A phenylalanine sits on a helix of PsaE, a protein from Gammaproteobacteria, offering its aromatic ring amid leucines, a histidine and a scattering of charged side chains. That patch is the site for a 68-residue minibinder. Every structure here is modeled and every verdict on binding is a prediction drawn from it, with nothing measured.

Target sequence: MLDQKNAQLRLLGHDDLEMVLQWRNHDDIRKWMVNSDIITLSDHFAWFERNKNRTDRLFYIFEYQQQPQGYISFVMIPNSTAYEWGFYIKPDAEKGMGQLLGNIALNHAFNKLGLEKVFGQVLSFNDKSLNFHRKMGFVQEGLLRKHFKDQRGEFDIYQFGLLRTEWLEGK

Starting binder: MSEEEEEKEEVLREFLRAIKYAKKNLGVSEEVIDLFAKAFFEALEEDAKSMRTVLNTFLEYAEEQAKK

Folding the sequences together gives this model.
Amino acid sequence: MLDQKNAQLRLLGHDDLEMVLQWRNHDDIRKWMVNSDIITLSDHFAWFERNKNRTDRLFYIFEYQQQPQGYISFVMIPNSTAYEWGFYIKPDAEKGMGQLLGNIALNHAFNKLGLEKVFGQVLSFNDKSLNFHRKMGFVQEGLLRKHFKDQRGEFDIYQFGLLRTEWLEGK
Amino acid sequence: MSEEEEEKEEVLREFLRAIKYAKKNLGVSEEVIDLFAKAFFEALEEDAKSMRTVLNTFLEYAEEQAKK
């Protein structure tokens, strides 16, 4: 039984990096990513050091009952009020954690941070993420045909947007 | 991955575990950890020997904090 009152976000710190990387490099996670390559700890640490003090992005650990369950980021789109989000749940997490993360993350973004728009991009083969965005109330704003290609194939990119007013009215 | 790159990964893993231990058990502040992490990142861009020097300096600092 998952209860939203036991869920929270906290800022990513140095002592989370090895754990988050372990999740990110797990086959069940990285196969859905735009960059599906193994990330080294050095690259992960360098990324964190370059980004941790920037004011146009925020990185969080998602916790349930104070136990890390996932990762989520918000990155401001340049010259925009929109923030692009990205997230994943640790391997072997209890069913329903993704939905719970989505709910608390959007509440955090729209109510606590006061963001005006959350934007998401989904590769066309990722049916779970497509269904998730639709279920959360995102509006499809575009389809970039044959926009991404790598060793897995050639794919479209779906673009989703959710406005603060839409989230507050629907909640 | 080269032997140098493998050594860098090992030293970095060791550093991250050391700062986690020091923060949790020795009361080392986030501000001090950020200072050492910045130095460590600069060393990462040089070589594994530089990284080990920063690590050892941090371990000496943490050891002194444990005596307080």

On the binder's first helix, L12 and L16 meet that phenylalanine, target F45, along with target L41, while binder R13, R17 and K23 form salt bridges to target E18 or D15. The second helix brings binder F40 and F41 against the same ring and pairs binder D34 with target K52. Each variant is made from the best design so far, the incumbent, and compared with it.

What does E9D+F40L do to the starting binder?

Result: It is predicted to bind better and becomes the incumbent. The shorter acid at binder position 9 keeps its hydrogen bonds to target S42 and the backbone of target L41 and S42. Binder L40 still touches target F45, which gains binder A37 as a neighbor and loses binder L16 and F41. The helices may settle more comfortably, though neither mutation can be credited alone.

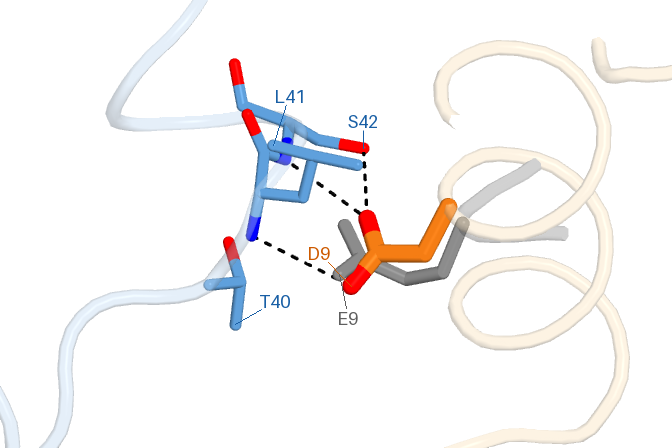
E9D beside target T40, L41 and S42, with the old side chain gray, the new one orange and target residues blue. Dashes in these pictures mark polar contacts in a single prediction; the text goes by what most predictions agree on, which may be fewer bonds.

How does E5G+R13L fare?

Result: Predicted binding is about the same, so the incumbent stays. Binder position 13 trades its salt bridge with target E18 for nonpolar contact with target E18 and L41, perhaps an even exchange. Binder position 5 has no lasting contact either way.

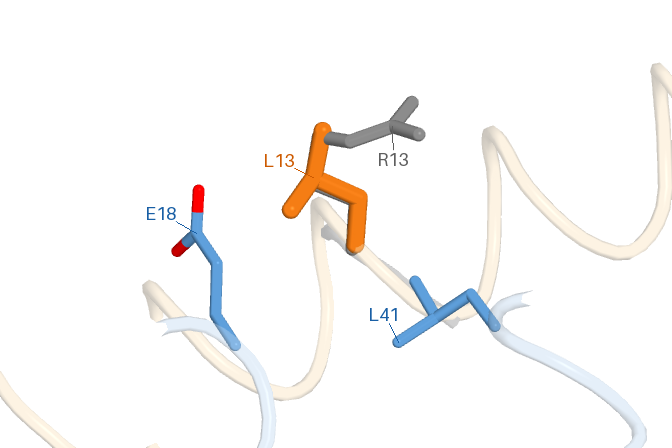
R13L with target E18 and L41.

What about L12V+I19V+K24R, all on the first helix?

Result: The variant is predicted to bind about as well and is set aside. Binder V12 holds target L41 and F45 but loses target S42, while binder V19 now only grazes target H14. Binder position 24 stays off the interface. New backbone hydrogen bonds to target S42 may offset the losses.

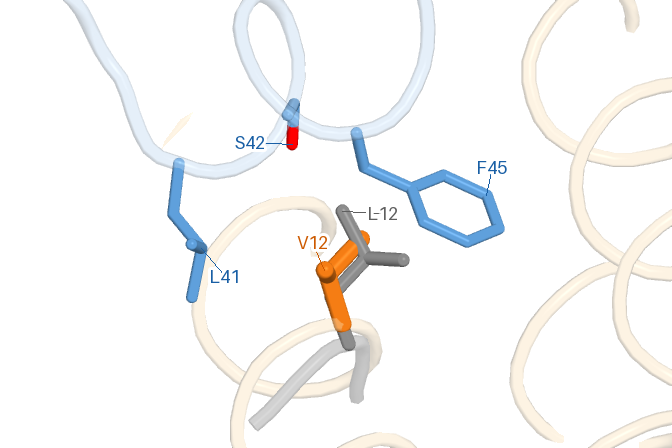
L12V with target L41, S42 and F45.

What happens with L16Q+F41S?

Result: Predicted binding is far weaker, and the incumbent stands. Binder L16 lies against target H14, L17 and L41, whereas glutamine hydrogen-bonds to the backbone of target L17 and E18. Binder F41 covers target A46, E49 and R50, of which serine reaches only E49. The salt bridges to target E18 vanish too. Polar contacts probably cannot repay so much lost hydrophobic burial.

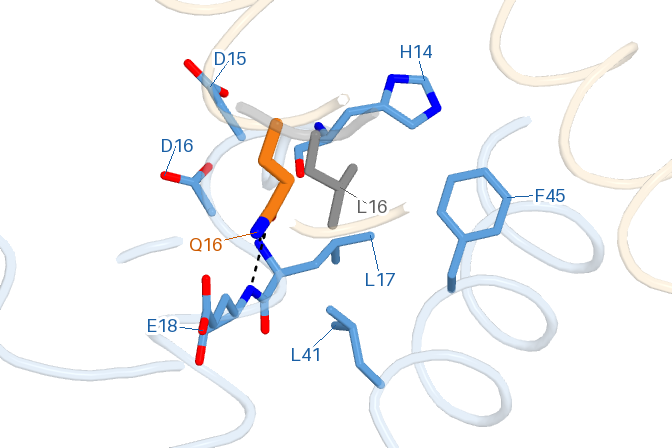
L16Q among target H14, L17, E18 and L41.

How does R17Q+K38Q turn out?

Result: Predicted binding is essentially unchanged, and neither mutation is kept. Binder positions 17 and 13 both lose their salt bridges to target E18, while binder position 38 skims target E49 before and after. Those bridges seem to add little, as is common for ion pairs exposed to water.

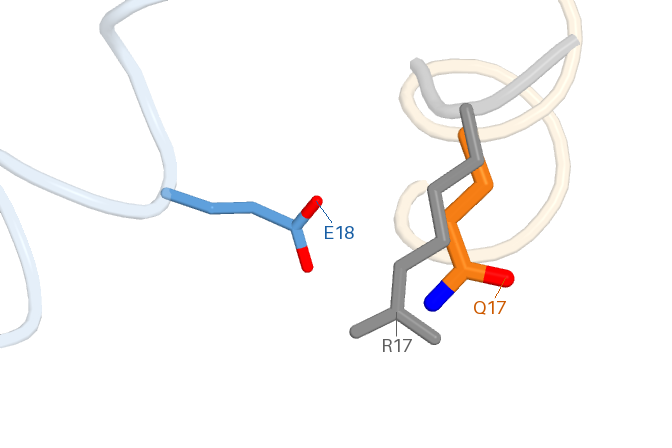
R17Q beside target E18.

Where does L12G+D34I lead?

Result: The variant is predicted to bind far worse and is dropped. It has no reliable modeled placement, so only the old contacts offer clues. Glycine removes the binder side chain resting on target L41, S42 and F45 and may loosen the helix, while isoleucine cannot form the salt bridge to target K52.

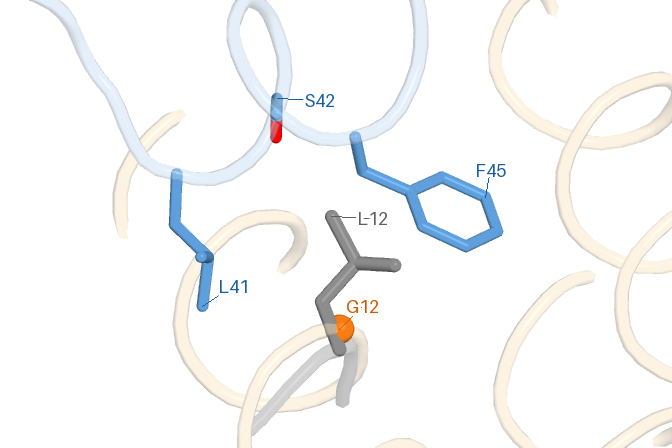
L12G laid onto the earlier design's pose, with target L41, S42 and F45.

How does L12V+K24R+K38D compare?

Result: It is predicted to boost binding, and all three mutations carry forward. Binder K38 only brushes target E49, but aspartate forms a salt bridge with target K52, despite sitting near E49's like charge. Binder V12 keeps leucine's partners, R24 stays clear of the target, and binder F15 and L16 come against target F45. Since L12V+K24R brings no gain alongside I19V, K38D is a plausible cause, though this variant does not isolate it.

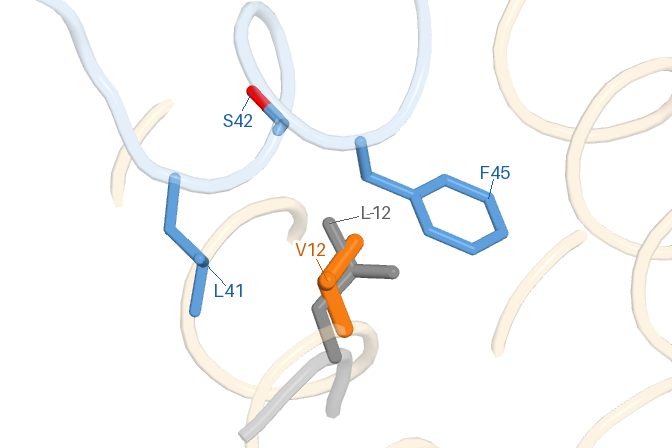
L12V against target L41, S42 and F45.

What comes of R17N+I19M?

Result: Predicted binding holds roughly level, leaving the incumbent in place. Asparagine gives up the salt bridge to target E18, while methionine keeps isoleucine's contact with target H14 and extends to target D15. Again, the charge at binder position 17 looks dispensable.

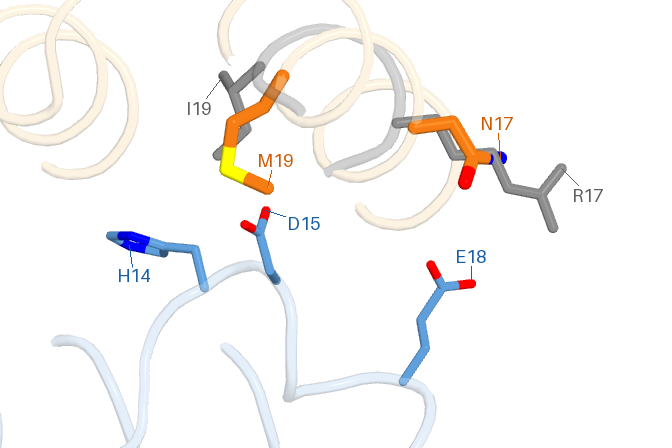
R17N+I19M with target H14, D15 and E18.

What does V12A+L16N+D34E do?

Result: It is predicted to diminish binding sharply, and the incumbent remains. The variant cannot be placed on the target with any certainty. In the incumbent, binder V12 covers target L41, S42 and F45, and binder L16 covers target H14, L17 and F45. Shrinking one and making the other polar probably strips the first helix of much of its hydrophobic face. Glutamate keeps the charge that pairs binder position 34 with target K52, though its extra length could also matter.

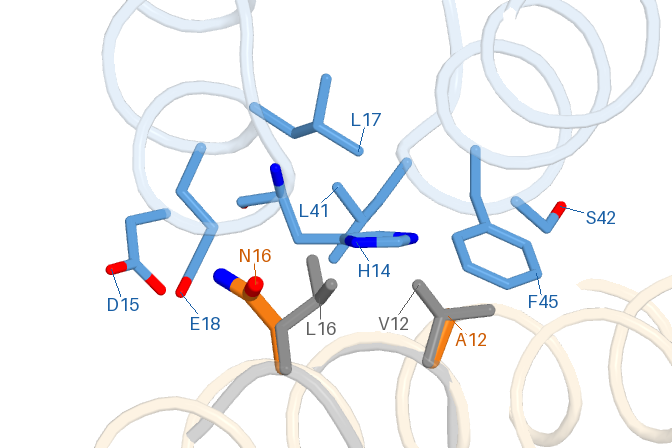
V12A+L16N laid onto the earlier design's pose, with target H14, L17, L41, S42 and F45.

And R13Y+L40V?

Result: This variant is predicted to bind much like the incumbent, which stays. Tyrosine at binder position 13 leans on target E18 instead of target L41, and valine at binder position 40 still reaches target F45. Both positions seem to allow some variety of shape.

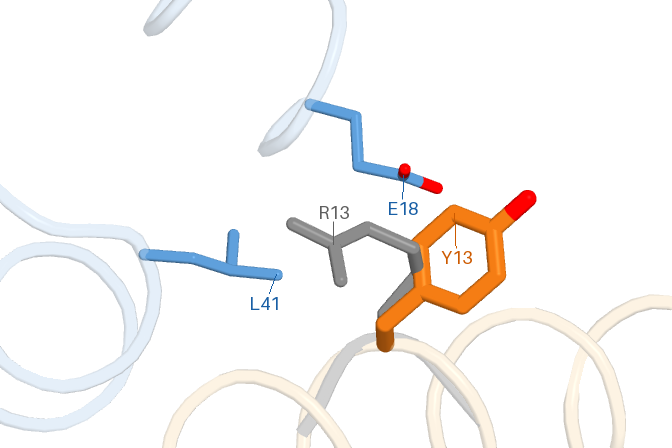
R13Y with target E18 and L41.

What is the effect of R13L+D34N+L35G?

Result: There is little change in predicted binding, and nothing carries forward. Binder L13 keeps contact with target L41 and adds target E18. Binder N34 replaces the salt bridge to target K52 with a hydrogen bond, which may suffice with binder D38 nearby. Binder position 35 has no regular partner on the target in either form.

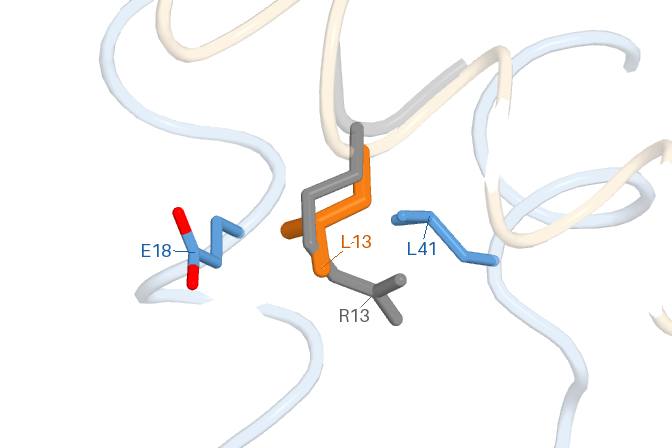
R13L beside target E18 and L41.

How does the binder respond to I19V+D34N+Q65E?

Result: Predicted binding stays about where it is, and so does the incumbent. Valine at binder position 19 hardly reaches target H14, but binder I33 and A37 move against that histidine and may compensate. Binder N34 again hydrogen-bonds to target K52. Binder position 65, on the third helix, has no consistent contact with the target.

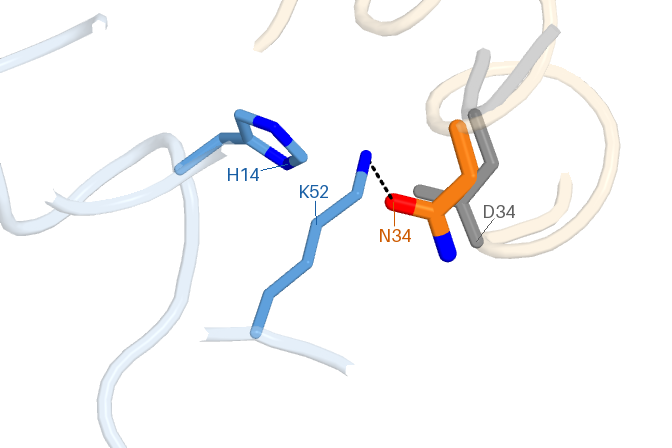
D34N with target H14 and K52.

What follows from K8Y+K23A?

Result: Predicted binding is much weaker, and the variant is discarded. No trustworthy arrangement of the complex emerges. In the incumbent, binder K23 forms a salt bridge with target D15, which alanine cannot supply, and binder K8 just skims target S42, where a bulky tyrosine might get in the way. Both mutations also remove a positive charge from the first helix. Either or both could be responsible.

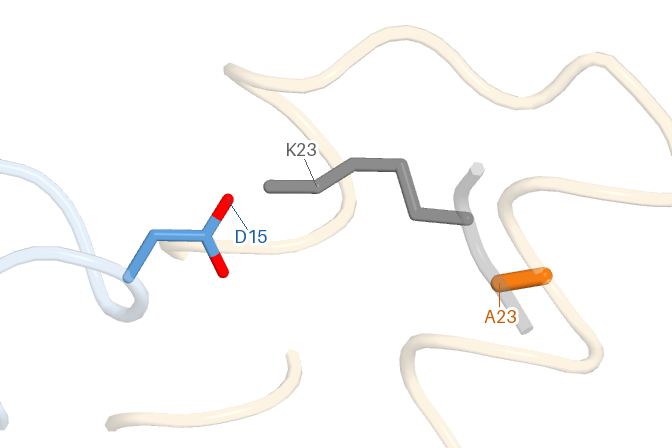
K23A laid onto the earlier design's pose, with target D15.

Where does V12I+F15Q+L40I land?

Result: It is predicted to bind much worse, so the incumbent holds. Binder I12 still touches target L41 and F45, though not S42, and binder I40 stays on target F45. Glutamine at binder position 15, however, gives up phenylalanine's contact with that ring, and binder L44 comes away from target S42. Losing an aromatic partner for F45 is a likely explanation, but the two isoleucines may also fit less well than the side chains they replace.

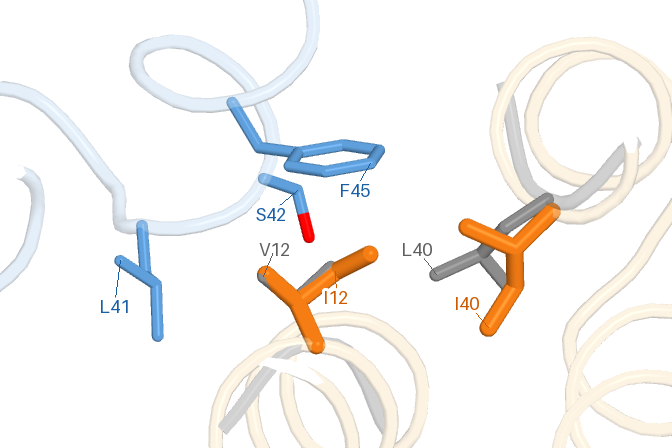
V12I+L40I with target L41, S42 and F45.

What about D9E+R13L+K49E?

Result: The combination is predicted to diminish binding greatly and is not kept. The modeled binder moves to a different part of the target. Binder E9 leaves target L41 and S42 for hydrogen bonds to target Y60 and H108 and a salt bridge with target K112, while binder L13 rests on target K112 and L113. Binder position 49, on the third helix, stays off the interface. Glutamate at position 9 fits the original site in the starting binder, and R13L appears in two neutral variants, so the local contacts do not explain the move.

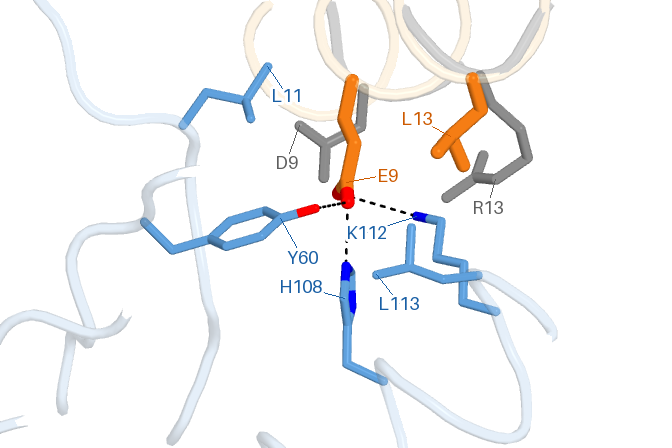
D9E+R13L with the old binder laid onto the new pose, near target Y60, H108, K112 and L113.

How does V12L+R13A fare?

Result: Predicted binding is far weaker, and the incumbent is retained. Binder L12 touches target L41, S42 and F45, just as valine does, while binder A13 scarcely reaches target E18 or L41. Nearby, binder F15 loses target F45 and binder L16 trades target H14 for L41, although binder A37 gains target H14 and F45. Leucine serves at position 12 in earlier incumbents, and position 13 accepts arginine, leucine and tyrosine, so alanine may simply be too small. The larger residue at position 12 could also be displacing binder F15.

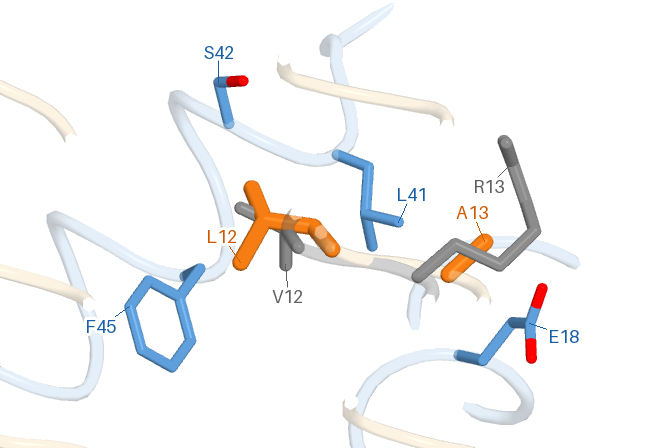
V12L+R13A with target E18, L41, S42 and F45.

What happens with K20E+F41I?

Result: The variant is predicted to bind worse and is set aside. Binder K20 lies against target D15, so glutamate there puts two negative charges side by side. The salt bridges from binder K23 to target D15 and from binder D38 to target K52 both disappear. Binder I41 keeps phenylalanine's contacts with target A46 and E49 and adds target F45. Charge repulsion therefore looks the likelier cause, though the two mutations cannot be separated.

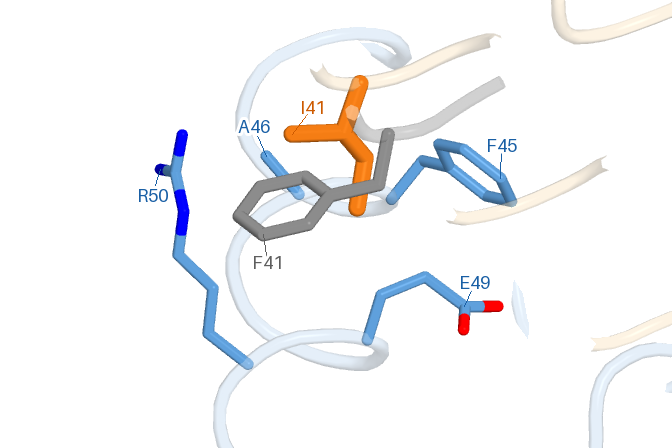
F41I with target F45, A46, E49 and R50.

The best design overall is the starting binder with E9D+L12V+K24R+K38D+F40L, and it is predicted to bind better than the start.

Final binder: MSEEEEEKDEVVREFLRAIKYAKRNLGVSEEVIDLFADALFEALEEDAKSMRTVLNTFLEYAEEQAKK

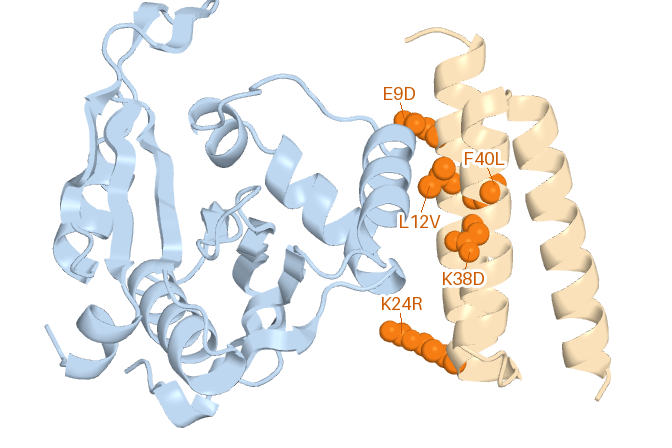
The whole final complex, with the target pale blue, the binder pale orange and the side chains that differ from the start as orange spheres.

The predictions favor, above all, a hydrophobic face around target F45 and its neighbors L41, L17 and A46. Binder position 12 suits valine or leucine, position 16 leucine, and positions 15 and 41 phenylalanine, while position 40 takes leucine or valine. Every variant that puts glycine, alanine or a polar side chain at binder position 12, 15, 16 or 41 is predicted to bind far worse, although each carries more than one mutation.

Around that core, the models favor an aspartate at binder position 9 to hydrogen-bond with target L41 and S42, lysines at binder positions 20 and 23 facing target D15, and aspartates at binder positions 34 and 38 facing target K52, with asparagine an acceptable substitute at 34. Binder position 13 seems to need bulk more than charge, position 19 accepts several nonpolar side chains beside target H14, and the salt bridges to target E18 look optional. The things to avoid are a thinner or more polar core and an acid next to target D15.